The target is a zinc-binding domain-containing protein from Spirochaetota, possibly a single domain of it: MSFKKKNIHPILKHTPFLGSGRNKIIHSTENPCPEAYLVDVDDRWYIKSIPDGGYVRCPKCFPSKDR

The starting design was an antibody Fv: VH: QVQLQESGPELVKPGASVKISCKASGYTFTDDYMSWVKQSNGKSLEWIGIIDADTSDTNYNQKFKGKATLTVDQASSTAYMQLNSLTSEDSAVYYCVRLEIRNVAFDYWGQGTTLTVSS VL: DIVLTQSPSSIYASLGERVTLTCKASQDVYKYLNWFQQKPGKSPKTLIYRAKRLKDGVPSRFSGGGSGQDYSLTISSLEFEDIGIYYCLQNYKYPITFGGGTRLEIK

This is the structural model for those sequences.
């Protein structure tokens, strides 16, 4: 793993979801995958629950084998 | 139409405590955080702390730990800040300010509460 | 703690002039920088969030920019109502911190 892990936003530690203005994929702020860091800072928004309208969890941020 | 309405001015003696309120309207109170700011001498700004209106989780500026206690009442959409063991150095204007989480924006400020601590 | 240094400390400018204020952070704040205006005896009024996003109801003559450690607020054509003190704040990392302010006066 070549990049250094850091919080997507250090203040929003209990705001679990990161959205993008470019698509309907929701990333994790708490366990971000490499693609979450690639969301342009200018396109980022944060939310406590996934909104209506076809948004889906990023499978790399939210590995769901054990649901 | 977001509004933050703070409680009125306070004149108190050293050693007392005061509780300042911030009533929120025009948005879903539990969606966002509420922050508190001290302004001294009409210029000097200091962040006191922040509270998640949903969970009551807090984070304090280390300088204000033990001085300030932040709480919320969800039923009345009101945030509170209690200041203890008051001294003349606590005389200031105190603001509540919303941290709108979606955009990470300090977007709306209360009108301010003037606290005067006088012997 | 992240230190915000605003410059200049005061600006004297004429109506209609373009005015630029700067805010330098001691470390990267990743565009989590807000600008607000405070007129004497009044509460703060937020102008800009996320470095460049104009808050609803703020006149379009205001704009924000920058990234990393270097941020600016520009008033494209100064109006009399723009007199006041302008502050930056960062809400990237605790503790939340403020700049010292820039006083704007009209000549």
């Amino acid at each position: 793993m070549s990049f250094k892990k850091k919080n997507i936003h250090p203040i929003l530690k209990h705001t679990p979801f990161l959205g993008s203005g470019r698509n309907k994929i929701i990333h994790s702020t708490e366990n971000p995958c490499p693609e979450a860091y690639l969301v342009d800072v200018d396109d980022r928004w944060y939310i406590k629950s996934i909104p209506d309208g076809g948004y889906v969890r990023c499978p790399k941020c939210f590995p769901s084998k054990d649901r | 139409q977001v509004q933050l309405q703070e409680s009125g001015p306070e004149l108190v003696k050293p050693g007392a405590s005061v509780k300042i309120s911030c009533k929120a309207s025009g948005y879903t109170f539990t969606d966002d955080y509420m922050s508190w700011v001290k302004q001294s001498n009409g210029k000097s700004l200091e962040w006191i702390g922040i509270i998640d209106a949903d969970t009551s989780d807090t984070n304090y500026n280390q300088k204000f730990k033990g001085k300030a206690t932040l709480t919320v009442d969800q039923a009345s959409s009101t945030a509170y800040m209690q200041l203890n063991s008051l001294t003349s150095e606590d005389s200031a204007v105190y603001y509540c300010v919303r941290l709108e989480i979606r955009n990470v924006a300090f977007d709306y400020w209360g009108q301010g509460t003037t606290l005067t601590v006088s012997s | 703690d992240i230190v915000l240094t605003q410059s200049p400390s005061s600006i004297y400018a004429s109506l209609g002039e373009r005015v630029t204020l700067t805010c330098k952070a001691s470390q990267d704040v990743y565009k989590y920088l807000n600008w607000f205006q405070q007129k004497p005896g009044k509460s703060p009024k937020t102008l800009i969030y996320r470095a460049k996003r104009l808050k609803d109801g703020v006149p379009s003559r205001f704009s924000g920019g920058g990234s990393g450690q270097d941020y600016s607020l520009t008033i494209s054509s100064l109006e009399f109502e723009d007199i006041g003190i302008y502050y930056c704040l960062q809400n990237y990392k605790y503790p939340i911190t403020f700049g010292g302010g820039t006083r704007l006066e009209i000549k």

The site comprised the target's I8–T15 loop, helical V41 and D42, the R44–I47 strand and neighbouring K48. VH faced L12, H14, T15, W45, Y46 and K48, while VL covered H9–I11 and reached across to V41, D42, R44 and Y46. Numbering is sequential along each chain, and residues without a VH or VL label belong to the target. All structures and binding effects here were computed, not measured.

Round 1 tested VL Y92->G + VL I96->H, at CDR-L3 residues that packed against P10 and I11, respectively. The pair was predicted to be very harmful. The model could not place the antibody confidently, perhaps because removing a ring and introducing a polar side chain stripped nonpolar cover from the target loop.

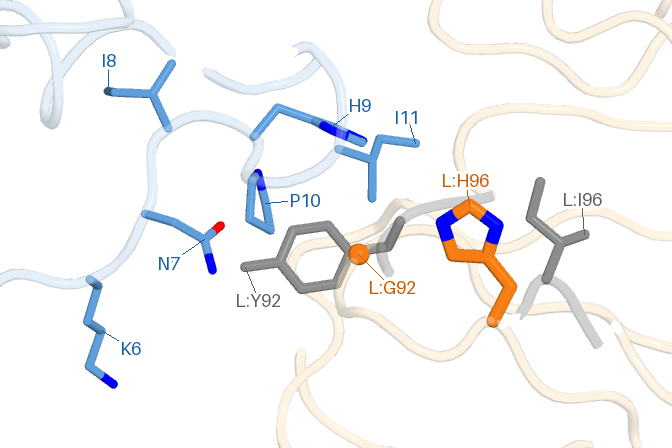
VL Y92->G + VL I96->H near target H9, P10 and I11, with old side chains gray, new ones orange and target residues blue. Only one of the repeated predictions is pictured each time, with dashes for its possible hydrogen bonds; some don't hold up in repeat predictions, and the text doesn't count them.

Round 2 made VL Y32->R + VL Y94->R. The first tyrosine, in CDR-L1, lay against H9 and hydrogen-bonded to Y46; the second, in CDR-L3, rested on I11. By the model, this variant was less likely to bind. No reliable pose emerged, and long cationic side chains may have suited these ring and aliphatic surfaces poorly.

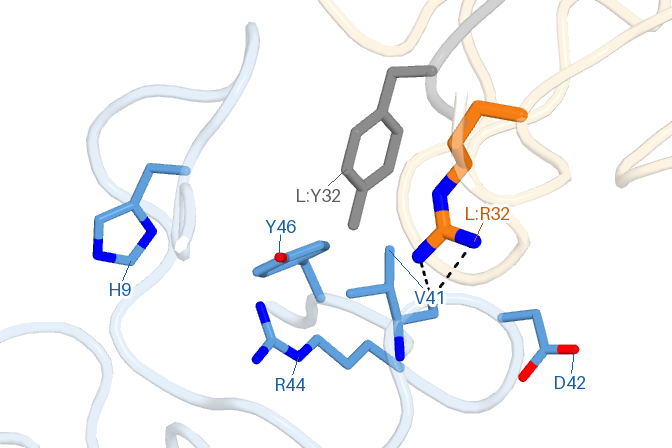
VL Y32->R with target H9, D42, R44 and Y46.

Round 3 combined VH I101->L + VL Y32->D, changing a CDR-H3 residue packed on T15 and Y46 along with the tyrosine beside H9. The prediction was that this did harm. The pose was again uncertain, so neither the altered branching nor the new charge could be singled out.

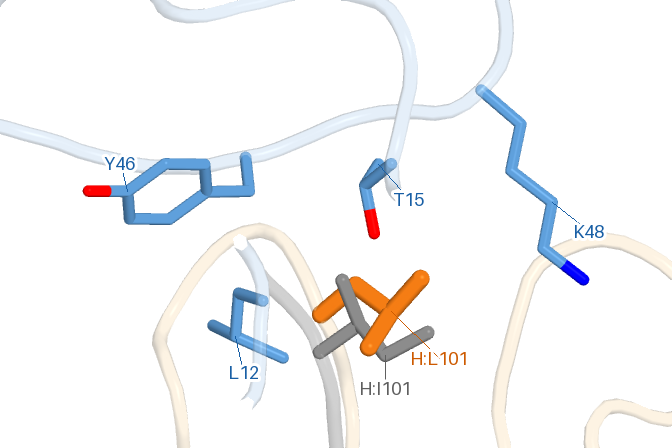
VH I101->L with target L12, T15, Y46 and K48.

Round 4 introduced VH D54->E + VL Y32->S + VL K93->E. VH D54, in CDR-H2, only grazed K48, VL Y32 contacted H9 and Y46, and VL K93 brushed P10 and I11. The combination was predicted to be helpful and became the best design so far. VH E54 packed against K48 and formed a salt bridge, plausibly thanks to its extra methylene. VL S32 hydrogen-bonded to H9, and VL E93 packed on P10. Their separate contributions were unresolved, but the tyrosine was evidently replaceable.

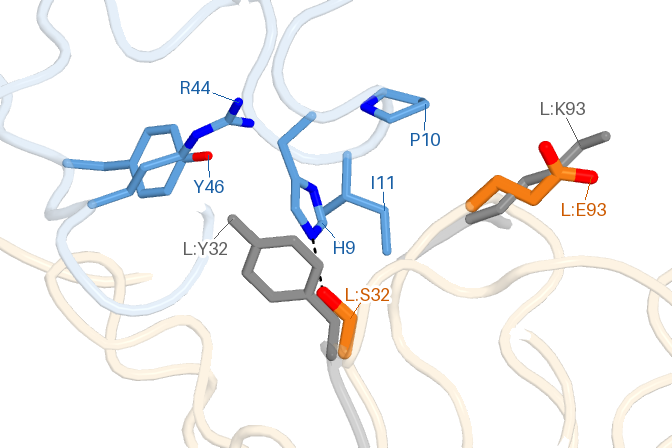
VL Y32->S + VL K93->E with target H9, P10, I11 and Y46.

Round 5 tried VH R102->E + VL R50->F on that design. VH R102 lay on W45 and paired its backbone with that of Y46; VL R50, in CDR-L2, hydrogen-bonded to the backbones of V41 and R44. Binding became less likely, by the model. The glutamate scarcely reached the strand, and the phenylalanine packed on V41 but could not donate hydrogen bonds. VH V104 also lost Y46 and VL K52 lost its salt bridge to D42, suggesting that this whole edge had loosened.

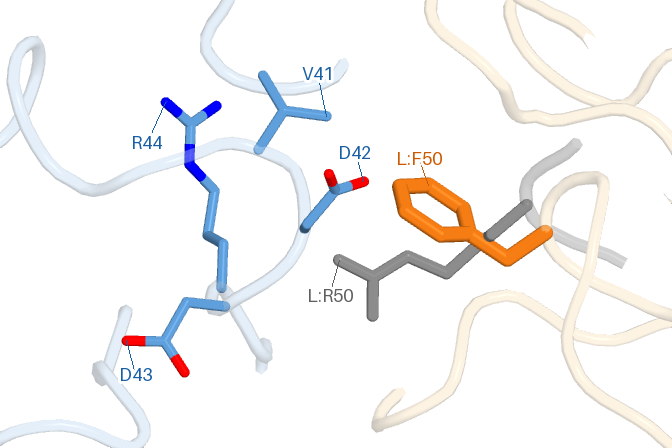
VL R50->F with target V41, D42, D43 and R44.

Round 6 paired VH D52->F + VL Y92->M, replacing a salt bridge to K48 and a ring packed on H9 and P10. The model rated this variant much less likely to bind. It gave no dependable pose; the loss of charge pairing, of aromatic packing or of both could have been responsible.

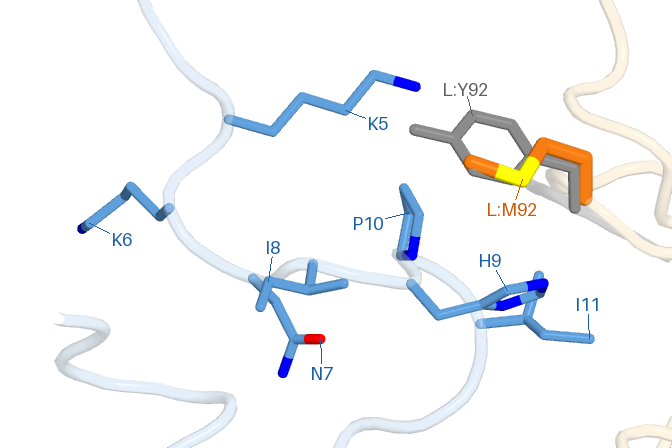
VL Y92->M with target I8, H9, P10 and I11.

Round 7 made VH Y33->R + VL Y94->P. The CDR-H1 tyrosine packed on L12 and hydrogen-bonded to T15, and the VL tyrosine contacted I11. Together the mutations were predicted to be helpful, and both were carried forward. VH R33 kept the old contacts and added hydrogen bonds to the backbones of I11 and K13, as suits a guanidinium facing exposed carbonyls. VL P94 fitted against both P10 and I11. Elsewhere, VH D57 gained a hydrogen bond to H14 and VH I101 left T15.

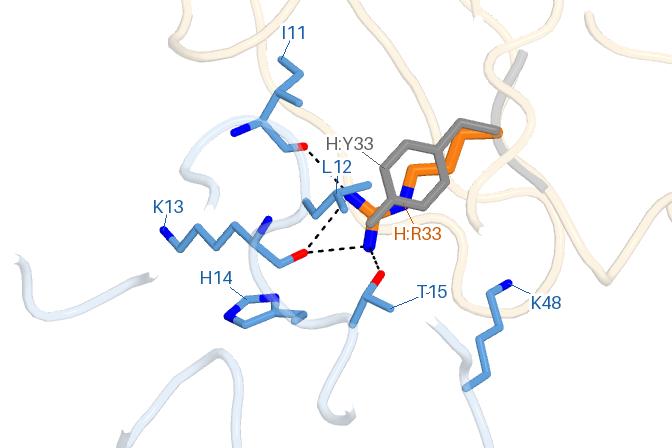
VH Y33->R with target I11, L12, K13 and T15.

Round 8 tested VH R33->Y + VL Y30->K + VL P94->E. The arginine engaged the I11–T15 stretch, VL Y30 skimmed V41, and the proline covered P10 and I11. The set was predicted to be harmful. VL K30 stayed peripheral, while VL E94 kept I11 and salt-bridged K13, which VH N59 also reached. VH Y33 bonded to T15 and the H14 backbone. These contacts apparently did not make up for the lost I11 and K13 backbone bonds and P10 packing.

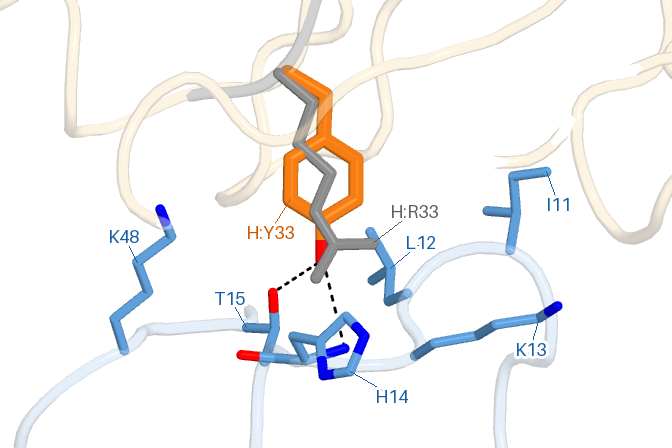
VH R33->Y with target I11, K13, H14 and T15.

Round 9 brought VH T30->G + VL Y30->R. The threonine hydrogen-bonded to K48 through its backbone, and the tyrosine had little contact with V41. The change was predicted to be harmless, without a gain, and was not kept. Glycine preserved the backbone bond and arginine remained at the rim, so neither original side chain seemed important.

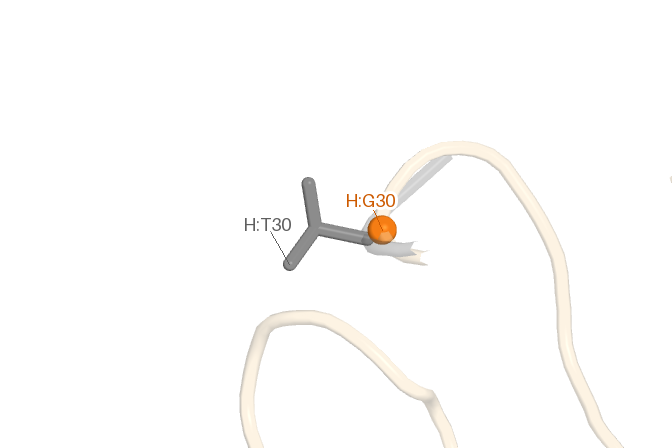
VH T30->G, with no target residue close enough to be drawn.

Round 10 changed one CDR-H2 residue, VH D57->S, where aspartate packed against and hydrogen-bonded to H14. By the model, binding was about as likely as before, and aspartate stayed. Serine hardly reached H14, which suggested that the aspartate's contact had been worth little.

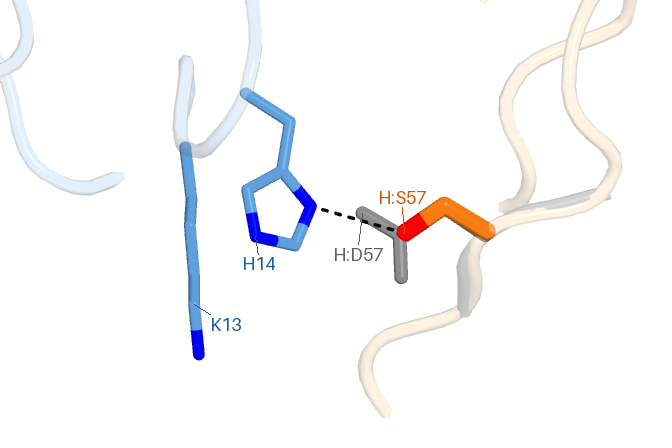
VH D57->S with target K13 and H14.

Round 11 tested VH I101->A, at a residue now packed against L12 and Y46. This was predicted to be harmful. Alanine only brushed the two, and VH R33 lost its bond to the I11 backbone, although VH L99 gained contact with I11. A methyl group was probably too small to fill this hydrophobic space.

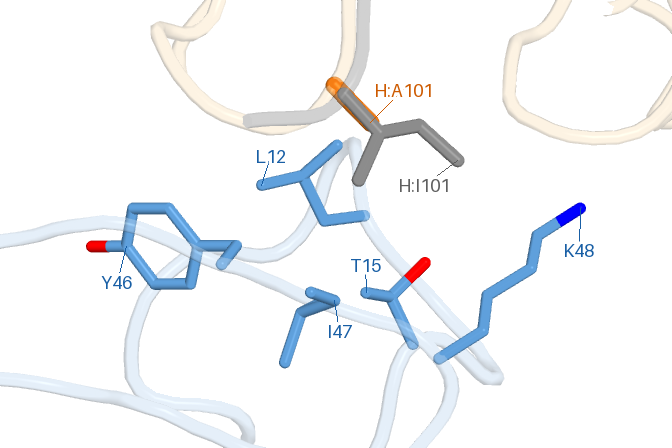
VH I101->A with target L12, T15 and Y46.

Round 12 tried VH I101->Q at the same contact with L12 and Y46. The variant was less likely to bind, by the model. Glutamine instead hydrogen-bonded to T15 and packed on T15 and K48, and the VH R33 bond to I11 disappeared again. Both single mutations pointed to a need for nonpolar bulk against L12 and Y46.

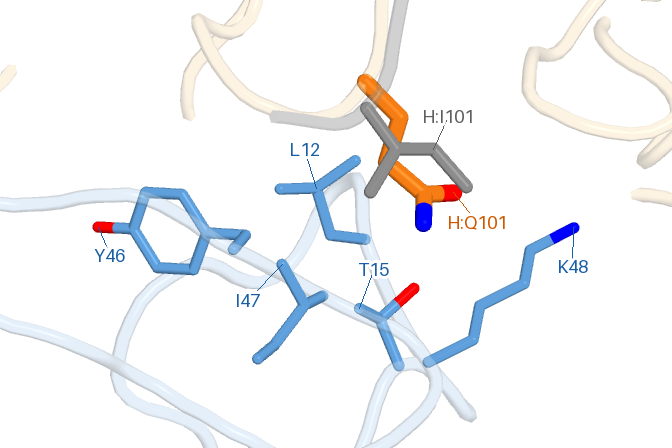
VH I101->Q with target L12, T15, Y46 and K48.

Round 13 combined VH D31->G + VH D52->S + VL E93->Y. VH D31 lightly touched K48, VH D52 salt-bridged it, and VL E93 lay on P10. The predicted harm was large. Glycine remained marginal and tyrosine kept P10, but serine made no lasting contact. VH I101 shifted from L12 to T15, and VL N91 lost its bond to H9, while VL Y92 gained one to the I8 backbone. The missing salt bridge was the likeliest cause, consistent with round 6, though it was never removed alone.

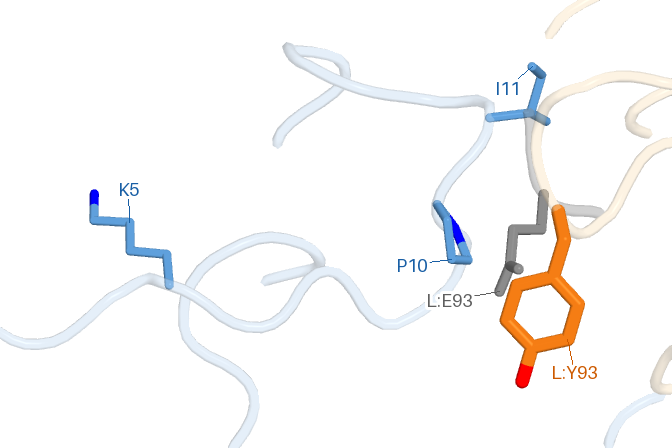
VL E93->Y with target K5, P10 and I11.

Round 14 made VH D57->W, again replacing the aspartate that contacted H14. The model found this design more likely to bind, and it became the best design so far. Tryptophan kept a hydrogen bond to H14 and packed on both K13 and H14, although VH R33 lost its packing on L12. Since serine had changed little, the gain probably came from the broad indole surface rather than from removing the charge.

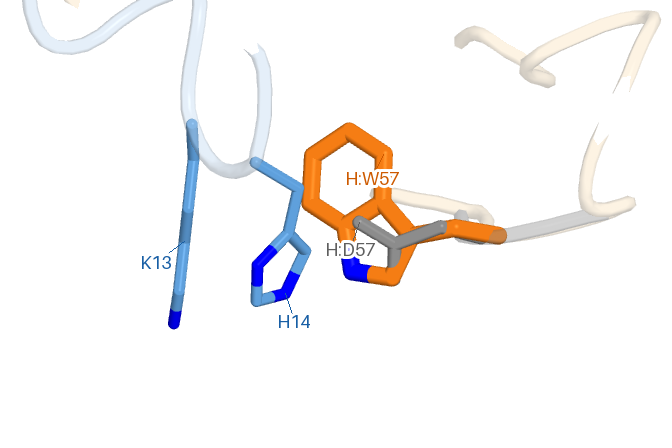
VH D57->W with target K13 and H14.

Round 15 tested the reversions VH R33->Y + VH E54->D. The arginine bonded to T15 and the I11 and K13 backbones, and the glutamate salt-bridged K48. Reverting both was predicted to be very harmful. Tyrosine packed on I11 and L12 and kept T15, but made neither backbone bond; aspartate touched K48 without a salt bridge. VH W57 also lost K13, VL K31 lost V41, and VL Y92 lost its backbone bond to I11. The two longer side chains may together have held the wider interface in register.

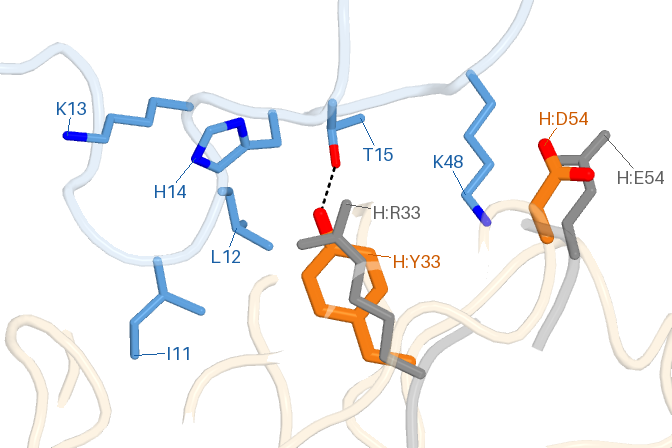
VH R33->Y + VH E54->D with target I11, L12, K13, T15 and K48.

Round 16 introduced VH F106->M + VL Y30->K. The CDR-H3 phenylalanine had no persistent target contact, and the tyrosine only grazed V41. The pair was predicted to be helpful and was kept. Methionine likewise stayed off the target, lysine remained marginal, and a salt bridge from VL E93 to K5 was lost, so the contacts did not explain the gain.

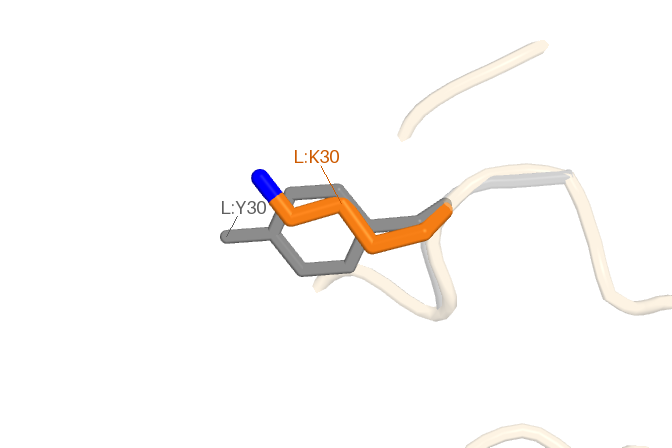
VL Y30->K, with no target residue near enough to be drawn.

Round 17 tried VH L99->R + VL K52->I + VL N91->D. The leucine brushed L12, the lysine salt-bridged D42, and the asparagine's backbone hydrogen-bonded to H9. By the model, binding became far less likely. No trustworthy pose resulted. Placing two charges near the target loop while removing the partner of D42 could account for this, but the effects were not separable.

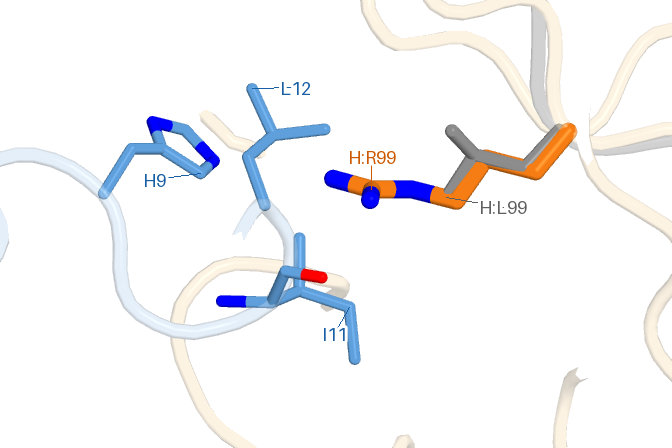
VH L99->R, laid onto the earlier design's pose, with target H9, I11 and L12.

The best design overall came from round 16 and carried VH Y33->R + VH D54->E + VH D57->W + VH F106->M + VL Y30->K + VL Y32->S + VL K93->E + VL Y94->P. It had a confidently modelled interface and was predicted to be far more likely to bind than the start: VH: QVQLQESGPELVKPGASVKISCKASGYTFTDDRMSWVKQSNGKSLEWIGIIDAETSWTNYNQKFKGKATLTVDQASSTAYMQLNSLTSEDSAVYYCVRLEIRNVAMDYWGQGTTLTVSS VL: DIVLTQSPSSIYASLGERVTLTCKASQDVKKSLNWFQQKPGKSPKTLIYRAKRLKDGVPSRFSGGGSGQDYSLTISSLEFEDIGIYYCLQNYEPPITFGGGTRLEIK

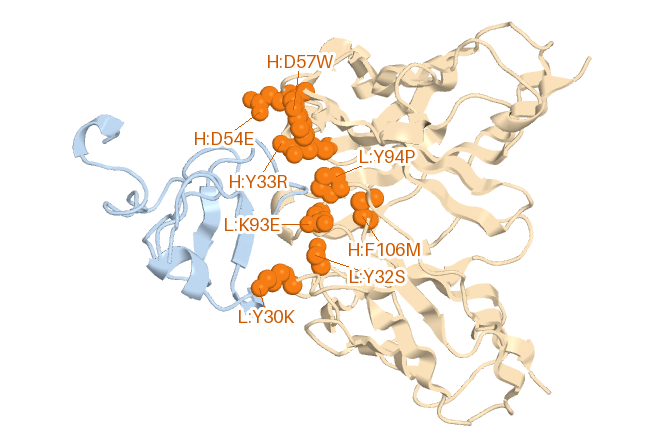
The final complex, with the target pale blue, the antibody pale orange and side chains that differ from the start as orange spheres.

The predictions favored a nonpolar centre with specific polar contacts around it. The clearest evidence, from single mutations, supported isoleucine at VH 101 against L12 and Y46, and a large aromatic at VH 57 over K13 and H14. Combined mutations supported acids at VH 52 and 54 for K48, with glutamate's reach at 54, and arginine at VH 33 for the loop backbone. They also favored VL Y92, P94 and I96 over H9–I11, and accepted a small neutral hydrogen-bonding residue at VL 32. Along the far edge, the favored designs kept VH R102 on W45, VH V104 on Y46, and basic VL K31, R50, K52 and R53 around V41–R44.

The predictions argued against shrinking VH 101 or making it polar. Less certainly, since other mutations came along, they disfavored removing the partners of K48 and D42, losing the ring at VL 92, replacing VH R102 or VL R50, and putting charges at VL 32 or 94. The side chains at VH 30 and VL 30 appeared the freest to vary.